User: The target is an NlpC/P60 family protein from Micrococcales, possibly just one domain of it, and the binder is a nanobody. Where do they meet?

Target: MVAPPNGNVVQTAIAFARSQLGKPYVLGGAGPNTWDCSGLTMKAYAYAGVYIGAHSVNDQYYTARNKGQLVSYGAKQAGDLIFWGSGPGDFYHVGIYIGNGQMIAAPTEGDVVKVQSVWGSPWSQVARPSA

Starting nanobody: QVQLVESGGGLVQAGGSLRLSCAASGAGFSRLNMTWFRQAPGKEREFVAAVSSHGRGTTYLPSVKGRFTISRDNAKNTVYLQMSSLKPEDTAVYYCGGLSTNRVTDEEAIDYWGQGTQVTVSS

A model of the two together, with the target as the first chain:
């Protein structure tokens, strides 16, 4: 059983991510001016006082697993981290779920931090760092 | 473990082009972000270019942006650095690096290094 999300942590992390909307994606970006996917998630949760793992999608998954913070994708809630890839060690993308089928992410080269619909076939588990 | 071997270095006139290759052996290449660093004589190793494991993200040292292009071919376990409009100040040993984190410009974060290939740009 995973603990419920902490609403203050979630609201703070999402507010941070929203404040970065429109900033360019750059591989290796961890703010303040440019972001990649795991740099954004790391700094958003760090702003909320929560360590979620290093600047690495896979480390953020492993950190959540080690803390007992993984939940089924079907049970996702705002603040959860959504992963893309073929499994642990092979994740290549992460976003912050914000509800209603939407997420904030730094998506790819040539793009910006944005709100977008959750796309494709995400991994079957999400991470709940606020729990 | 991943082992990295660079090739394609050599002597070239200013304004010329070279293509460096970095061949990876061992398991796990497709999981690594890949980077090129260079080291001129008497200087510290400096970041040149990086590409993400899935190829969607790149970043470049500002002085080479527009002249160098990094790419990768995961089917061939190879990363490339296409260098154009070469200048004498590009003369260095070029090193291929691989890492599991996105700290691609941080020399200390690199998990695997190649032995390097010499590039010499004459005027």

Advisor: The site is mostly loops, including target Tyr25 to Gly28, Asp36, His55, Ser56, Pro88 to Asp90, Thr108 and Glu109, with Tyr92 on a strand and Ser38 in a helix. Every structure and binding verdict here comes from prediction, not measurement. Numbering is sequential along each chain, rather than by an antibody scheme.

User: Taking the starting nanobody as the parent sequence, what does p.Arg56Gly in CDR2 do?

Advisor: Predicted affinity is essentially unchanged, so the parent sequence stays. Glycine keeps both backbone hydrogen bonds that Arg56 makes, to target Thr108 and Glu109, which suggests the arginine side chain adds little.

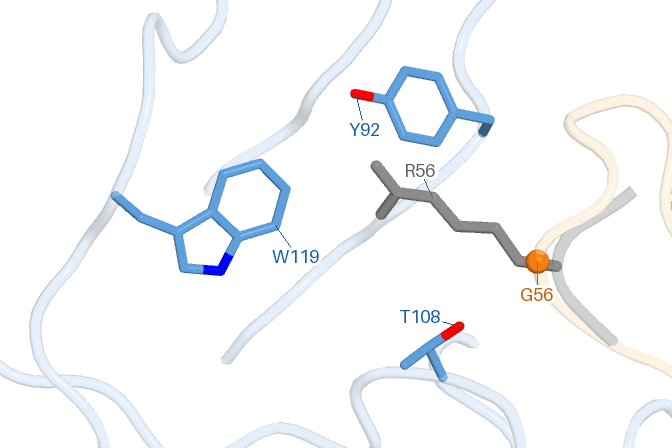
Binder p.Arg56Gly near target Tyr92, Thr108 and Trp119, with the old side chain gray, the new one orange and target residues blue. In every panel, a dashed line is a polar contact in that particular model; the discussion ignores those that don't recur across predictions.

User: And p.Arg56Trp at the same position?

Advisor: This variant is inferior by the score and is dropped. It has no reliably modelled placement, so the fate of those bonds is unknown. A position that can spare its side chain may still lack room for a rigid indole.

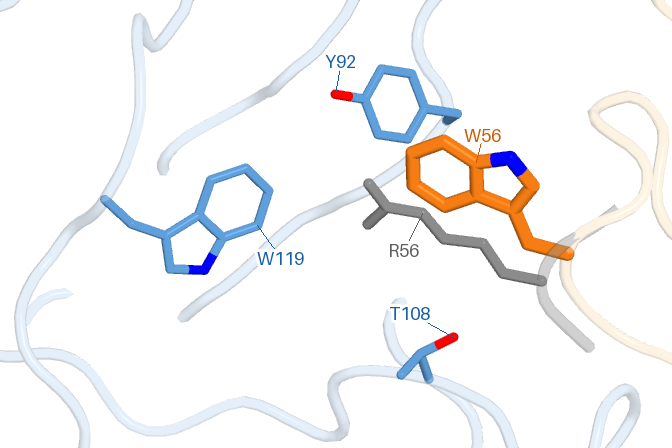
Binder p.Arg56Trp with target Tyr92, Thr108 and Trp119.

User: What about p.Arg31Ser in CDR1?

Advisor: It ties with the parent sequence by the score and is not adopted. Arg31 lies against target Gly89 and Asp90, forming a salt bridge with the latter. Serine hydrogen-bonds to Asp90 instead, so a neutral donor seems sufficient.

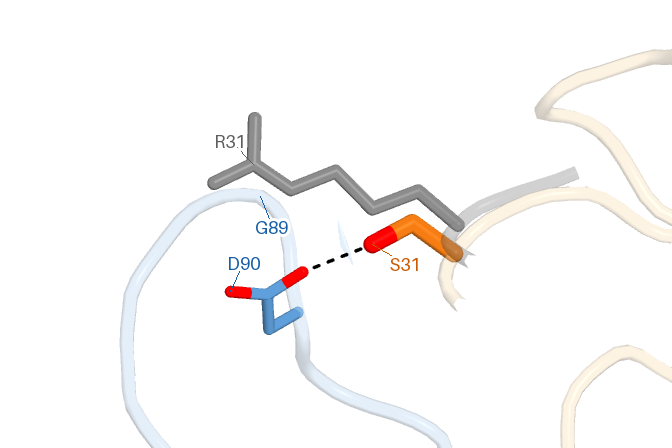
Binder p.Arg31Ser with target Gly89 and Asp90.

User: How do p.Ser52Met and p.Thr58Lys in CDR2 fare with p.Arg103His in CDR3?

Advisor: Predicted affinity is far lower, and none is kept. In the parent sequence, Ser52 rests on target Leu27, Thr58 grazes Val26, Leu27 and Glu109, and Arg103 brushes His55. The variant's binding mode is uncertain. Methionine could crowd Leu27, but the three effects cannot be separated.

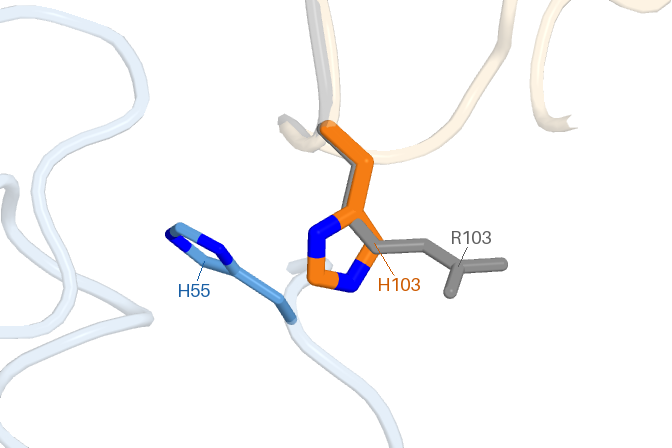
Binder p.Arg103His beside target His55, with the variant overlaid on the earlier design's pose.

User: What happens with p.Arg31His and p.Val104Leu?

Advisor: The pair is far inferior by the score and is discarded, with no dependable model of the complex. Histidine is shorter than arginine and mostly neutral, so it may serve target Asp90 poorly. Leucine changes the shape that CDR3 presents to target Leu27, where Val104 packs. Either could be responsible.

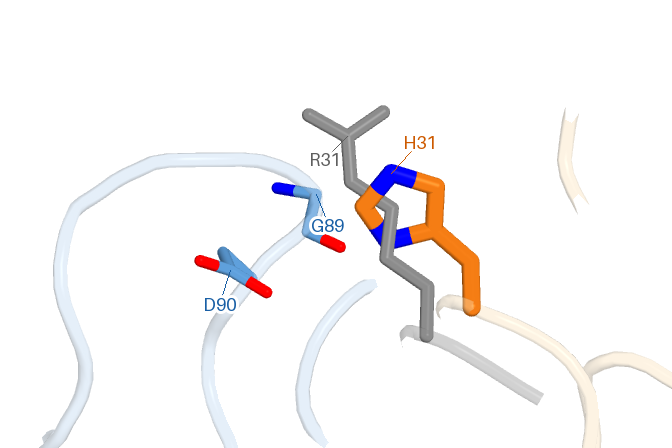
Binder p.Arg31His with target Gly89 and Asp90.

User: And p.Thr58Arg alone?

Advisor: Predicted affinity is higher, and this variant becomes the parent sequence. Where threonine only skims the target, arginine lies against Glu109 and forms a salt bridge with it. Its reach and positive charge probably explain the gain. The earlier Lys58 is also positive, but its accompanying substitutions prevent a fair comparison.

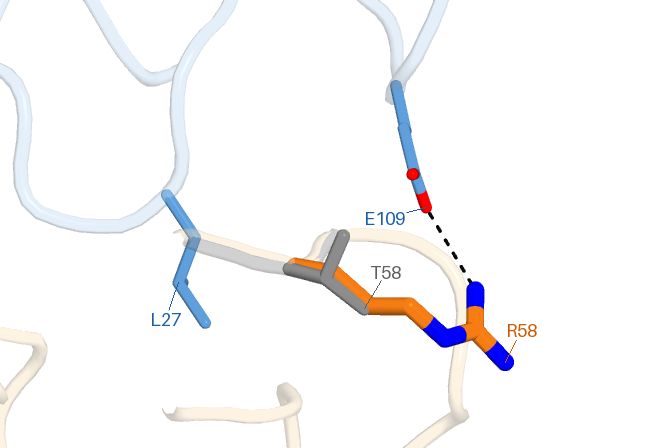
Binder p.Thr58Arg with target Leu27 and Glu109.

User: What does p.Val51Gly do in CDR2?

Advisor: The score is about level, so Val51 stays. Both valine and glycine make only glancing contact with target Leu27, leaving little at the interface to lose.

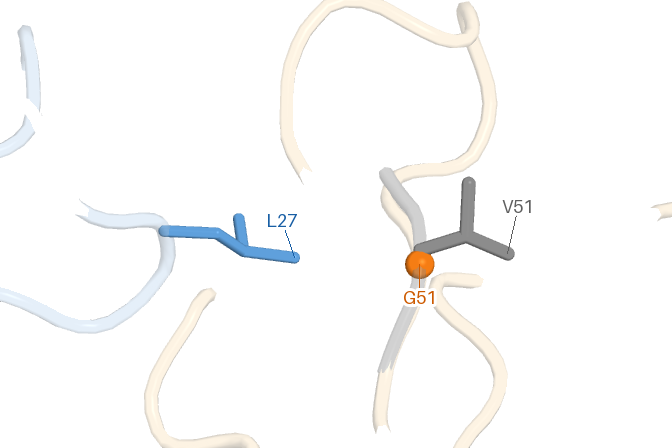
Binder p.Val51Gly with target Leu27.

User: How does p.Val104Phe compare?

Advisor: It is far inferior by the score and is set aside. Valine fits against target Leu27, whereas the phenylalanine variant cannot be placed with confidence. Both are hydrophobic, so the ring's size or shape is the likely problem.

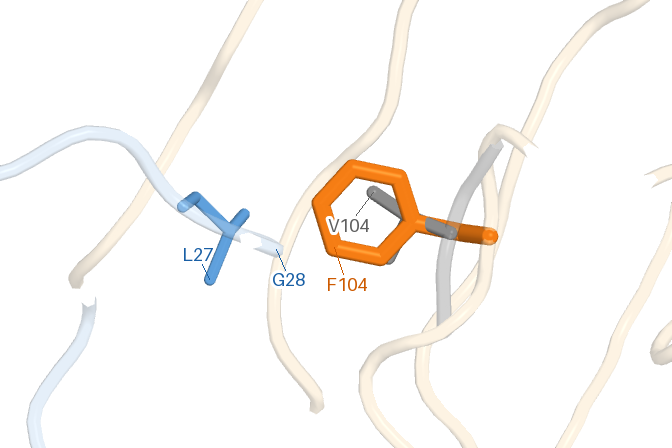
Binder p.Val104Phe with target Leu27 and Gly28.

User: What about p.Gly57Ala in CDR2 with p.Val104Ile?

Advisor: This variant is superior by the score, and both substitutions enter the parent sequence. Gly57 only brushes target Tyr25, Leu27 and Glu109, while alanine packs against Leu27. Ile104 keeps valine's contact with that leucine, and binder Thr59 gains a hydrogen bond to its backbone.

Binder Arg56 loses its backbone bonds to Thr108 and Glu109, and Arg31 its packing against Asp90. A closer fit around Leu27 seems to outweigh these losses, though neither substitution can be credited alone.

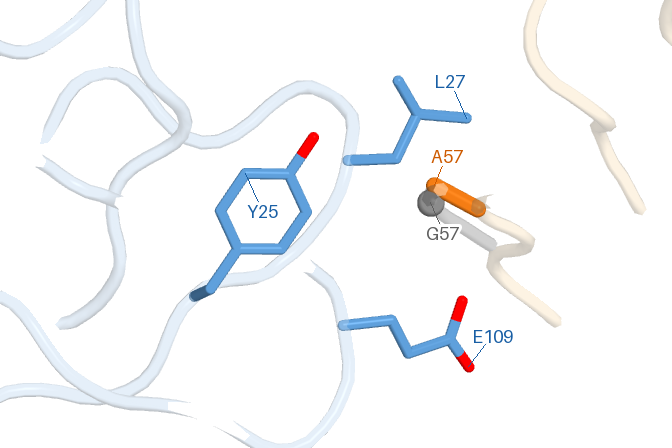
Binder p.Gly57Ala with target Tyr25, Leu27 and Glu109.

User: And p.Thr59Asp in CDR2 with p.Ile104Val?

Advisor: Predicted affinity is much lower, so the parent sequence stands. Asp59 rests on target Val26 and loses threonine's hydrogen bond to the Leu27 backbone. Val104 still packs against Leu27, and binder Arg56 gains packing and a hydrogen bond with target Tyr92. A carboxylate beside a hydrophobic loop is a plausible cost, but the return to valine may contribute too.

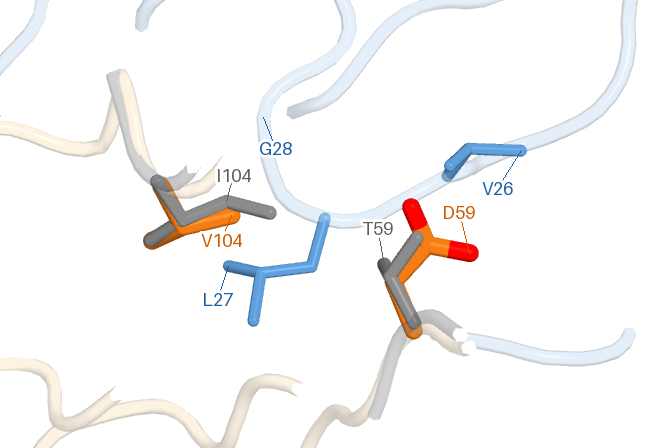
Binder p.Thr59Asp and p.Ile104Val with target Val26, Leu27 and Gly28.

User: What comes of p.His54Gln in CDR2 with p.Arg103Ser and p.Thr105Arg in CDR3?

Advisor: The combination is superior by the score, and all three are carried forward. His54 packs against target Tyr92, which glutamine merely grazes. Ser103 brushes target His55 as arginine does, and Arg105 lightly meets Val26, where threonine has no lasting contact. Binder Thr59 trades its hydrogen bond to Leu27 for packing. These contacts do not explain the gain.

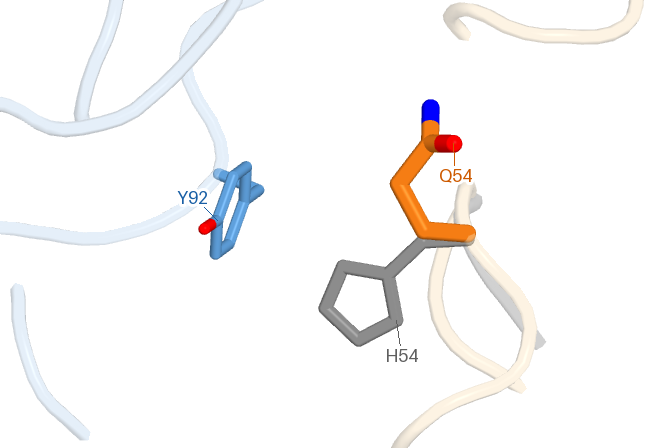
Binder p.His54Gln with target Tyr92.

User: What if position 57 reverts, with p.Ala57Gly?

Advisor: Predicted affinity is far lower, and alanine stays. In the current parent sequence, Ala57 nestles against target Tyr25 and Leu27, whereas glycine only skims Leu27 and Glu109. Binder Arg58 also loses its salt bridge and backbone hydrogen bond to Glu109.

This substitution isolates one methyl group. It probably both fills a small hydrophobic space and restricts the loop's flexibility, holding the neighboring arginine in place.

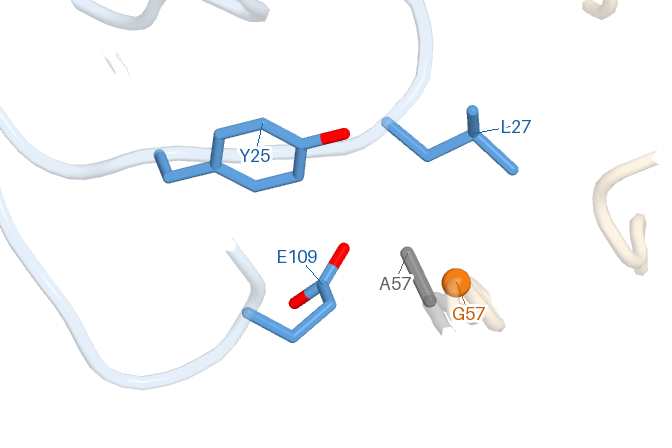
Binder p.Ala57Gly with target Tyr25, Leu27 and Glu109.

User: How about p.Ser100Tyr, p.Asn102Ser and p.Ser103Leu, all in CDR3?

Advisor: By the score this variant is far inferior, and it is not retained. No trustworthy complex emerges. In the parent sequence, Asn102 packs against target Asp36 and His55, hydrogen-bonds to Asp36 and pairs backbone to backbone with His55. Serine may be too short to do all that. Ser100 and Ser103 only brush target Ser56 and His55, respectively, but bulkier replacements could also clash.

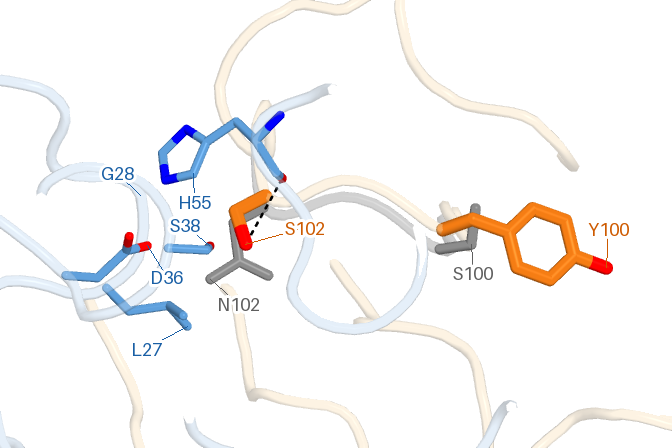
Binder p.Asn102Ser and p.Ser100Tyr with target Leu27, Gly28, Asp36, Ser38 and His55.

User: And p.Ser52Met, p.Arg58Pro and p.Asn102Gly together?

Advisor: Predicted affinity is far lower, with no reliable placement, and the parent sequence is unchanged. Methionine replaces a small residue against target Leu27. Proline has neither the charge for Glu109 nor a backbone NH to donate. Glycine removes the amide side chain beside Asp36 and His55. Any of these could matter.

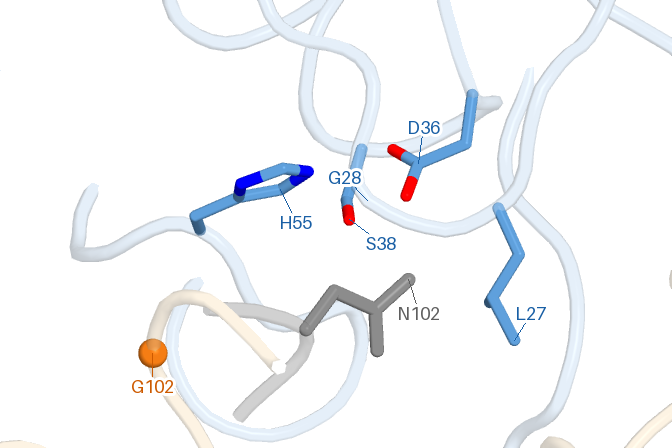
Binder p.Asn102Gly with target Leu27, Gly28, Asp36, Ser38 and His55, the variant overlaid on the earlier design's pose.

User: What does p.Arg31Gly with p.Ile104Leu give?

Advisor: It is inferior by the score and is not adopted. Gly31 makes no lasting contact, giving up arginine's packing against target Gly89 and salt bridge to Asp90. Leu104 packs against target Leu27 and Gly28, which isoleucine only grazes in this parent sequence, but binder Thr101 loses its packing against target Ser56. The cost may come from leaving Asp90 unpartnered, from leucine shifting CDR3, or both.

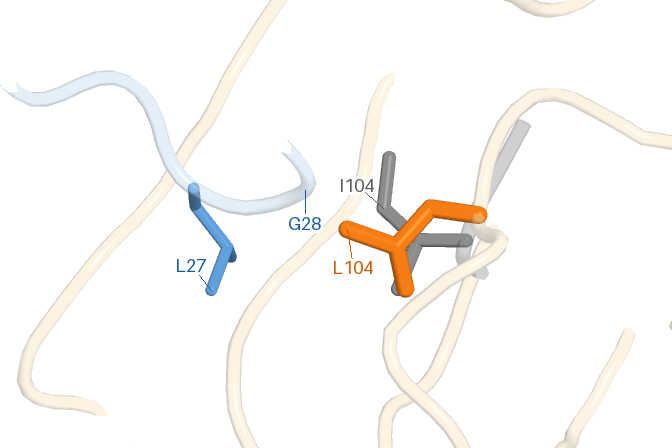
Binder p.Ile104Leu with target Leu27 and Gly28.

User: Which design is best overall?

Advisor: The one carrying p.His54Gln, p.Gly57Ala, p.Thr58Arg, p.Arg103Ser, p.Val104Ile and p.Thr105Arg. Its predicted affinity is far higher than the starting nanobody's, and its interface is modelled with confidence.

Final nanobody: QVQLVESGGGLVQAGGSLRLSCAASGAGFSRLNMTWFRQAPGKEREFVAAVSSQGRARTYLPSVKGRFTISRDNAKNTVYLQMSSLKPEDTAVYYCGGLSTNSIRDEEAIDYWGQGTQVTVSS

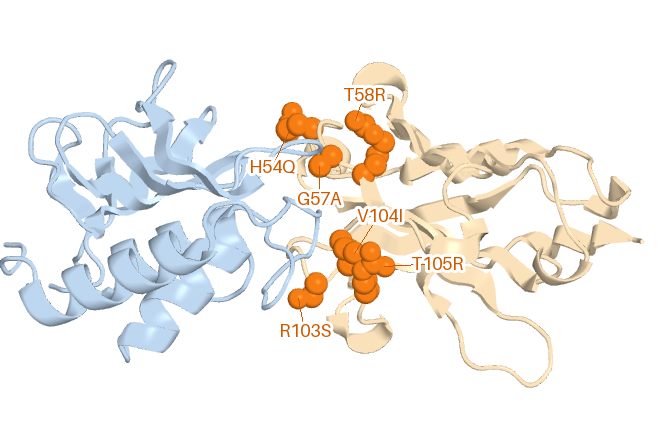
The whole final complex, with the target pale blue, the binder pale orange and side chains that differ from the start as orange spheres.

User: So what does this target want from a binder?

Advisor: The predictions favor small side chains fitted around target Leu27: binder Ser52, Thr59 and especially Ala57, which also meets Tyr25. They favor polar partners for the target's acids: Arg58 for Glu109, Asn102 for Asp36 and the His55 backbone, and arginine at 31 for Asp90, though serine does as well in the starting design. Binder Thr101 adds packing against target Ser56. Position 104 appears to suit isoleucine or valine.

Single substitutions argue against tryptophan at 56, phenylalanine at 104 and glycine at 57. Methionine at 52, aspartate at 59, leucine at 104 and replacements for Asn102 also warrant caution, although their lower predicted affinity appears only in combination with other changes.